The target was a DUF4262 domain-containing protein from unclassified Caudoviricetes, or possibly one domain of it.

Target sequence: MEDAIRLMLDLELMTKIEMYGYTMVGVFDPEGNDPGFVYTIGLTERGWPEVIMIGNIHPMIAEQFLADMIAKWGKAEKVIMGDNLDVIQFQDRSVHPIRVIDVNQNKAAENYAIQAKRFYPEHNVKYVQALIPDRFGRFPDEPEYDQSKQAQPIIK

Starting minibinder sequence: MEAKEAIEEFQKRFPGFKFSEKFLKRLAEILENNDFKTPEDVLEFLDAIIKAATKQGVIFSPEQ

In silico complex, binder last:
């Protein structure tokens, strides 16, 4: 029953948001045709945009990357658009940025962060997209980025 | 069971945590807008949510 599933989701979302300040929803395509994605719900209550990360990244890794970035936003007391330095740390101790960009708001709401819009029907929810670099340090918003190797569709 | 009693039971499951008035109001509205058959059904439902919510992590939604 869709109503019971939606109710359970709403209660889980509101409790996690209350206890932890925000939470994350992960979506994957079981047929593998589209890249999976993860997005936040709850940052709206701070006056911040929700963050969407798209790509075939393990959801626990995507969660860690976003959580580390949002913790830095918390210490800075502001959203940091553009390159968020030293968020990604690999086992070899190299560090890499996450790039935060503006996106098409309607497309973000209708095609990606559907549960965030549904959870906040009376808010003007805003969205941003978090991008990770490829092995050459390039981001998807750069002309040489190869989407066929590491899909990160930009919400445009 | 009335929403007020269910909310008091929910709060007992998180001793030492102070839930906001906004949260408690929204919880009450959800409980009042749903047709639970017995008080035990409400408590079982709340227990399931408490267990899920105390586990930090990504929520996977099969429908988007």
């Amino acid at each position: 029953m869709e109503d019971a599933i939606r109710l359970m989701l709403d209660l889980e979302l509101m409790t996690k948001i209350e206890m932890y300040g925000y939470t994350m929803v992960g979506v994957f395509d079981p047929e593998g045709n589209d890249p999976g994605f993860v997005y936040t719900i709850g940052l709206t209550e701070r006056g911040w945009p929700e963050v969407i990360m798209i790509g075939n990244i393990h959801p626990m890794i995507a969660e860690q990357f976003l959580a580390d970035m949002i913790a830095k936003w918390g210490k800075a007391e502001k959203v940091i658009m553009g390159d968020n330095l030293d968020v990604i740390q690999f086992q070899d101790r190299s560090v890499h940025p996450i790039r935060v960009i503006d996106v098409n708001q309607n497309k973000a709401a209708e095609n990606y962060a559907i549960q965030a819009k549904r959870f906040y029907p009376e808010h003007n929810v805003k969205y941003v997209q978090a991008l990770i670099p490829d092995r050459f340090g390039r981001f998807p918003d750069e002309p040489e980025y190869d989407q066929s190797k590491q899909a990160q569709p930009i919400i445009k | 069971m009335e929403a007020k009693e269910a909310i008091e039971e929910f709060q007992k499951r998180f001793p030492g945590f102070k839930f906001s008035e906004k949260f408690l109001k929204r919880l009450a509205e959800i409980l009042e807008n749903n047709d639970f058959k017995t008080p035990e059904d409400v408590l079982e439902f709340l227990d399931a949510i408490i267990k899920a919510a105390t586990k930090q992590g990504v929520i996977f939604s099969p429908e988007q």

All structures and effects described here were computed rather than measured, and real binding may differ.

The first step, R26L in the binder's second helix, was predicted to diminish binding. Arginine had rested against the target's M14 and F119, whereas the leucine variant could not be placed reliably. The shorter side chain may have lacked the necessary reach. The starting design remained the parent.

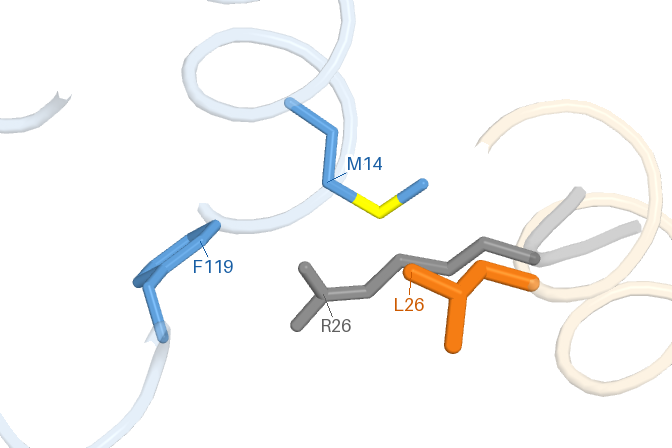
R26L beside target M14 and F119, with the old side chain gray, the new one orange and target residues blue. Throughout, dashed lines are the polar contacts of just the one model drawn; only those that persist from model to model count as bonds in the text.

F14R with F23L gave a far poorer predicted binder, whose position was uncertain. In the parent, loop residue F14 had touched target M19, while F23, in the second helix, had covered target M14, T15 and E18. Losing either aromatic ring could have been responsible.

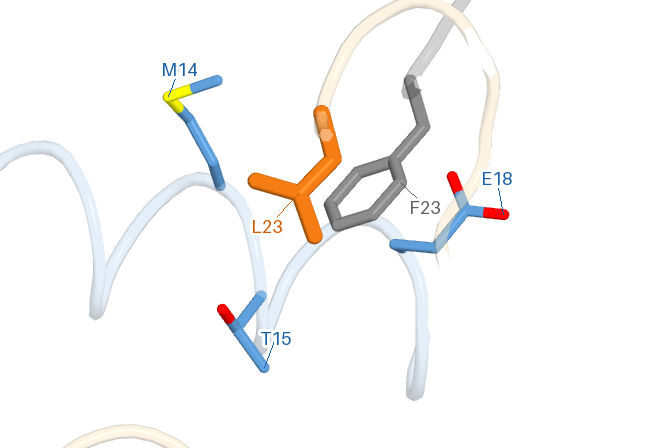
F23L with target M14, T15 and E18.

The combination of F23N, N34S and I59H was predicted to bind much more weakly, and no dependable complex emerged. Loop residue N34 had only grazed target L7. I59, in the binder's tail, had lain against target E12, L13 and K16 and formed backbone hydrogen bonds with the strand residues M24 and G26. Polar replacements plausibly suited the packing at 23 and 59 badly, though their effects could not be separated.

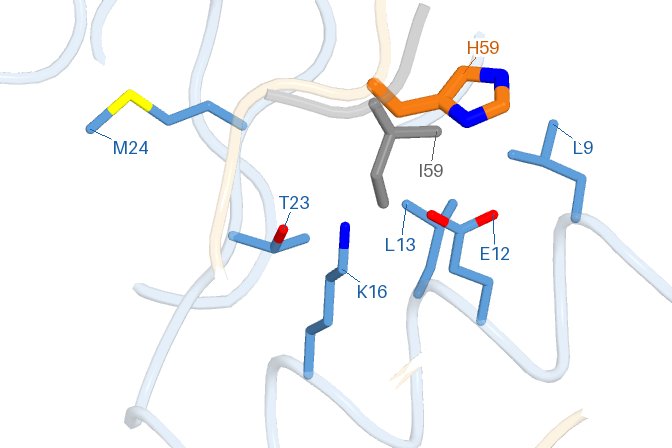
I59H among target L9, E12, L13, K16, T23 and M24.

A48L, in the third helix, left predicted binding essentially unchanged. Alanine had scarcely reached target M8, and leucine made no lasting contact, so the extra bulk apparently found nothing to fill. The parent was retained.

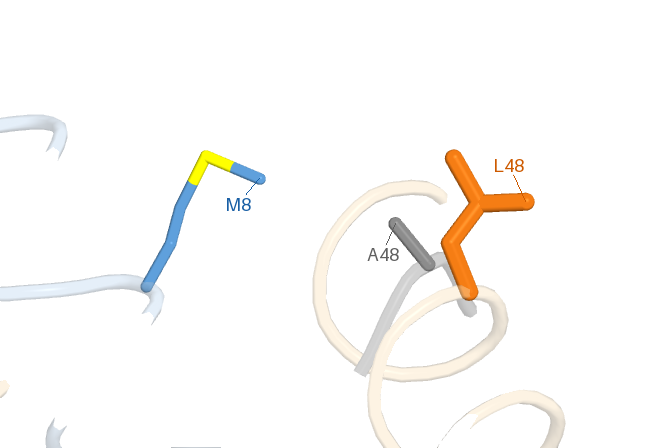
A48L near target M8.

Together, F19H and T54F were predicted to bind worse. The histidine, in a loop, kept little of phenylalanine's contact with target E18. At the end of the third helix, F54 met target M19, but the backbone hydrogen bond from position 54 to target Y20 disappeared. Binder F14 also left M19, perhaps displaced by the new ring.

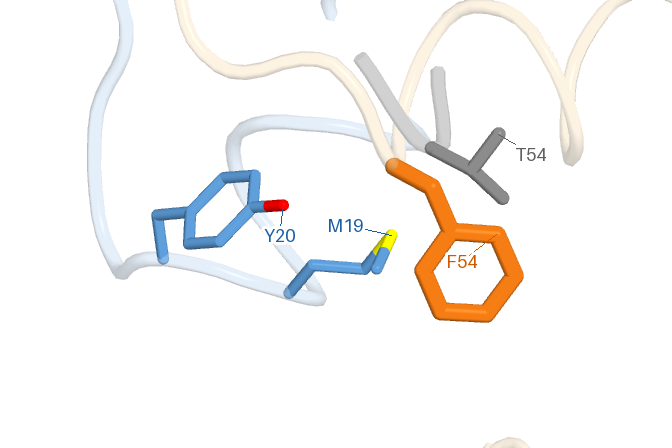
T54F with target M19 and Y20.

L27Y, A52W and I59Y jointly made a poorer predicted binder with no well-defined placement. Binder L27 had brushed target L11 and M14, A52 had sat against target E12, and I59 had lain between the target's helix and strand. Large aromatic side chains may have crowded any of these sites.

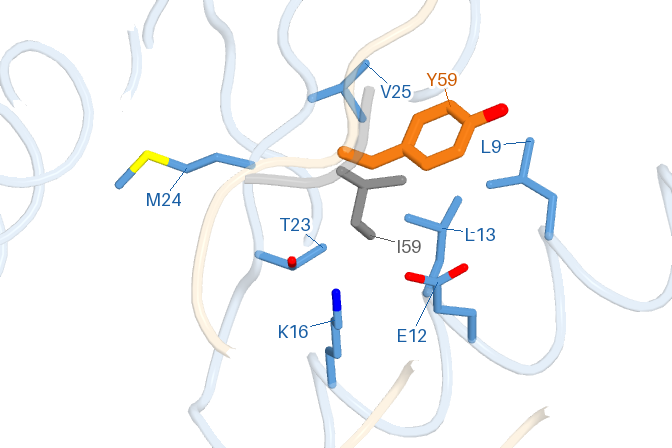
I59Y among target L9, E12, L13, K16 and T23 to V25.

F23M alone was predicted to diminish binding. Methionine reached the same target residues, M14, T15 and E18, so the contacts did not explain the loss. A rigid, flat ring may cover this surface better than a flexible chain, which would also fit the earlier leucine and asparagine variants.

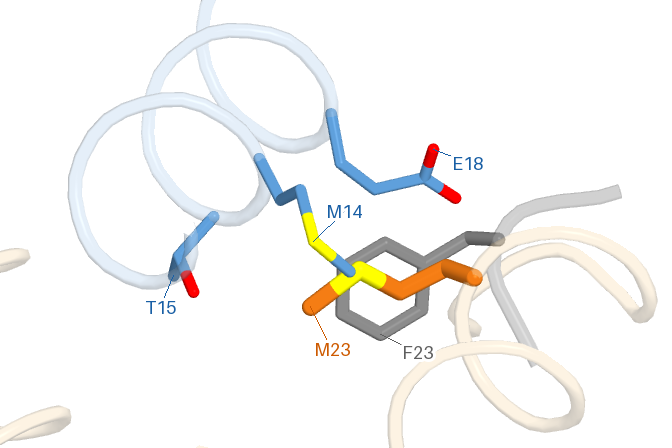
F23M against target M14, T15 and E18.

K55R, just beyond the third helix, was predicted to boost binding. Arginine kept lysine's backbone hydrogen bond to target K16 and added a salt bridge with target E12, probably because its longer side chain and broad charged tip reached the carboxylate more readily. Elsewhere, binder S61 gained a hydrogen bond to target Q115 and binder E63 paired with target R6, while binder A53 lost its bond to target Y20. This design became the parent.

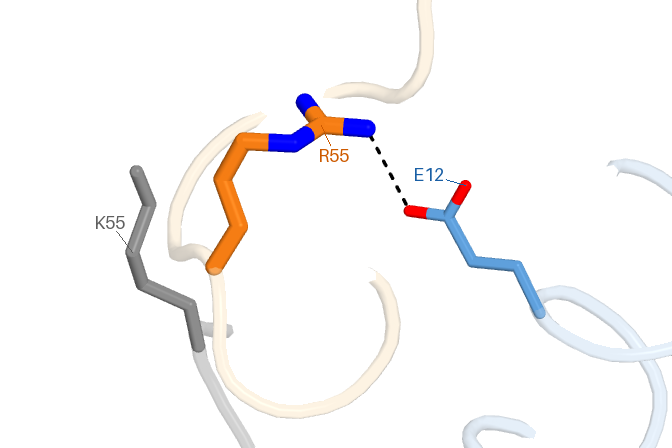
K55R with target E12.

With A53L, in the third helix, the design was predicted to bind more weakly. Alanine had touched target T15, and leucine extended to E12 and K16 as well, but binder R55 lost its backbone hydrogen bond to K16. The larger side chain seemed to disturb an already close fit.

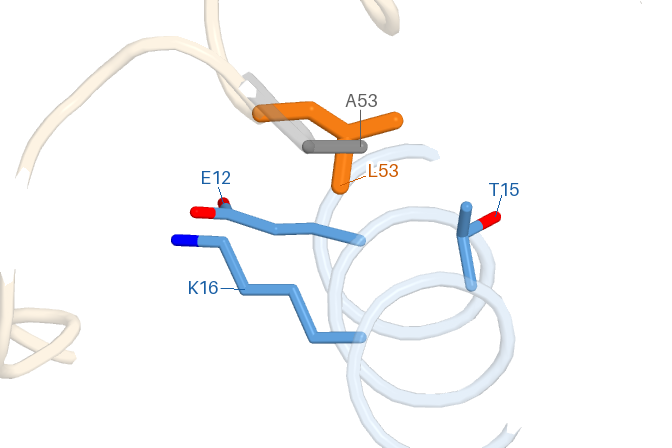
A53L with target E12, T15 and K16.

The loop replacement D35G yielded a poorer predicted binder. Neither residue held a steady contact with the target, although binder I49 lost touch with target M8. Any effect was probably indirect, with glycine perhaps loosening the link between the second and third helices.

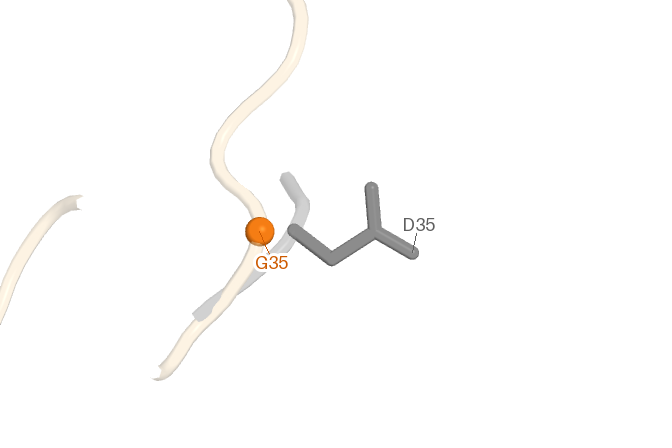
D35G, with no target residue near enough to be drawn.

Combining L27A, A53L and S61P was predicted to diminish binding sharply and left the binding mode unresolved. In this parent, L27 had contacted target M14, and the tail residue S61 had hydrogen-bonded to target G26 and Q115. The loss exceeded that from A53L alone, suggesting that one or both of the other replacements contributed in this setting.

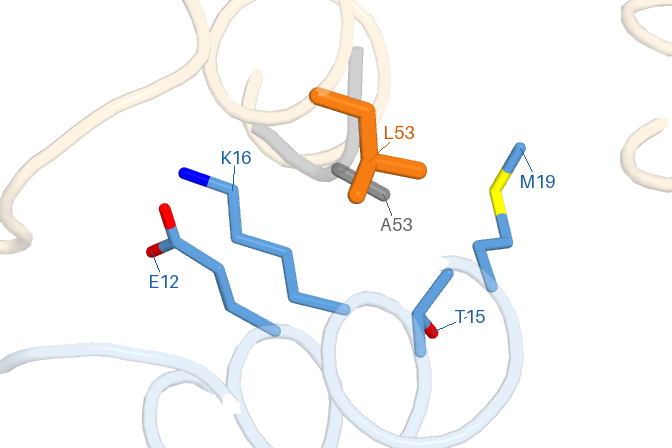
A53L with target E12, T15, K16 and M19.

F23L paired with A53L was predicted to bind far worse, again without a trustworthy complex. Both binder positions had packed against target T15. Since A53L alone had cost less, removing the ring at 23 probably deepened the loss.

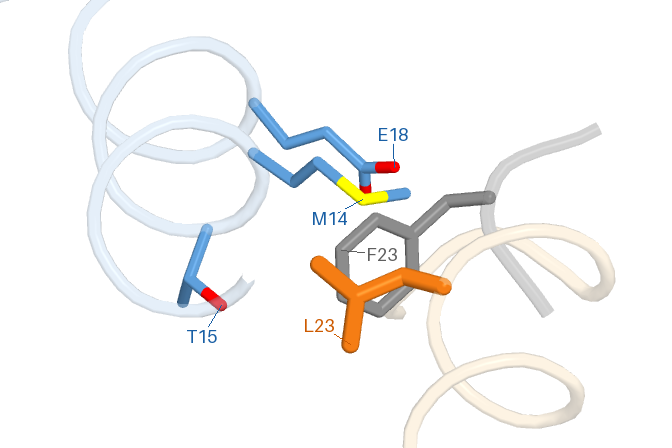
F23L beside target M14, T15 and E18.

The replacements F14L, I30K and S61P produced a better predicted binder. L14 preserved the contact with target M19. In the second helix, I30 had touched target L11 and M14, whereas K30 lay along L7 and L11 and formed a salt bridge with D10. Lysine suits such a border, offering a hydrocarbon stem and a charged tip. P61 gave up serine's hydrogen bonds to target G26 and Q115, as expected of a residue with neither a backbone NH nor a hydroxyl, and settled against target L9 and V25. No replacement could be credited alone, and all three passed into the new parent.

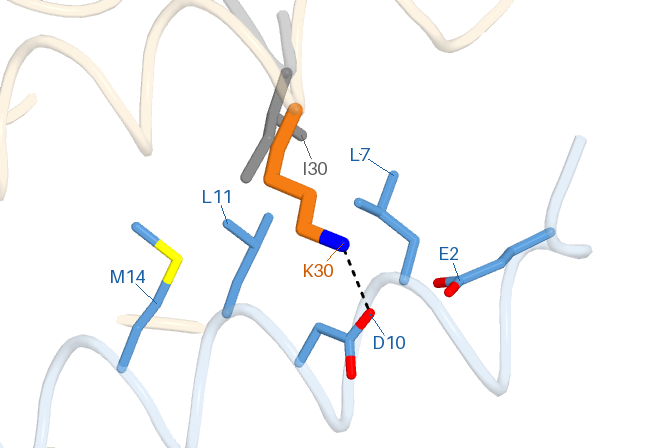
I30K with target E2, L7, D10, L11 and M14.

S20H, in the loop before the second helix, was predicted to bind much more weakly. Serine had held target E18 through both backbone and side-chain hydrogen bonds, while the histidine variant found no convincing position. The bulkier ring presumably could not reproduce that short-range geometry.

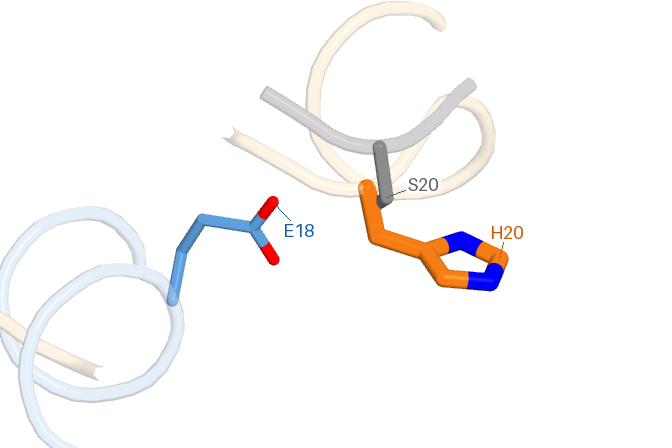
S20H near target E18, with the variant superimposed on the parent's pose.

On this parent, A53L gave a much poorer predicted binder that could not be positioned with confidence. Alanine had again been seated against target T15, and the result strengthened the inference that this site had little spare room.

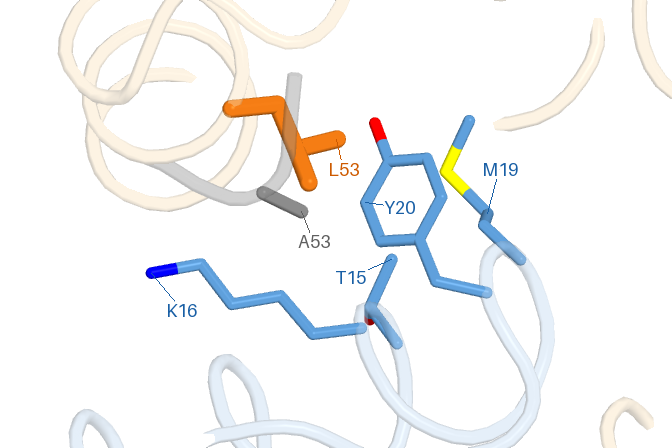
A53L with target T15, K16, M19 and Y20.

With I49L and A52S, both in the third helix, the design was predicted to bind more tightly. L49 retained the contacts with target M8 and L11, and S52, like the alanine before it, touched target E12 and made a backbone hydrogen bond to target K16. Binder F17, F19 and L27 gained contacts with target Y20, M19 and L11, respectively, while binder R26 left target F119. A subtle reseating may have helped, but the replaced residues' own contacts did not explain the gain. Both replacements were kept.

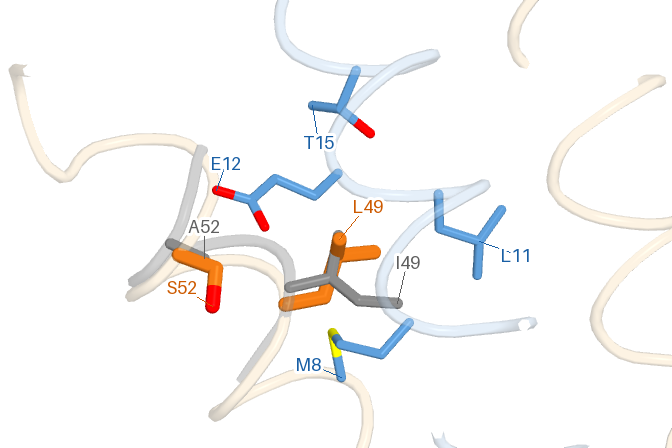
I49L and A52S with target M8, L11, E12 and T15.

The best design carried F14L, I30K, I49L, A52S, K55R and S61P. Its interface was modelled with confidence, and it was predicted to bind far better than the starting design.

Final sequence: MEAKEAIEEFQKRLPGFKFSEKFLKRLAEKLENNDFKTPEDVLEFLDALIKSATRQGVIFPPEQ

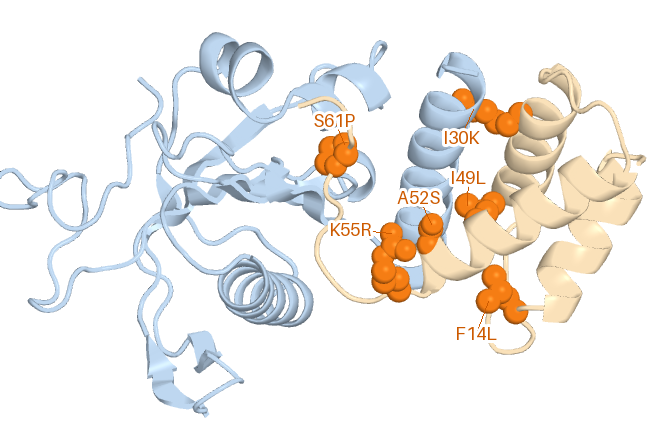
The final complex, with the target pale blue, the binder pale orange and side chains differing from the start shown as orange spheres.

The predictions favored a binder that covered the target's helix from L7 to Y20 with hydrophobic side chains: phenylalanine at binder positions 17, 19, 45 and especially 23, and leucine at 27 and 49. Alongside these, they favored long basic residues, with R55 opposite target E12, K30 opposite target D10 and R26 lying on target M14. Close approaches suited small residues, namely S20 at target E18, A53 at target T15 and S52 at target E12. In the binder's tail, V58, I59, F60 and P61 provided nonpolar packing along the target's strand, with I59 pairing through its backbone with M24 and G26. The predictions argued against greater bulk at 20 or 53, loss of the ring at 23, leucine at 26 and glycine at 35. Histidine or tyrosine at 59 also appeared unfavorable, though each was tried only alongside other replacements.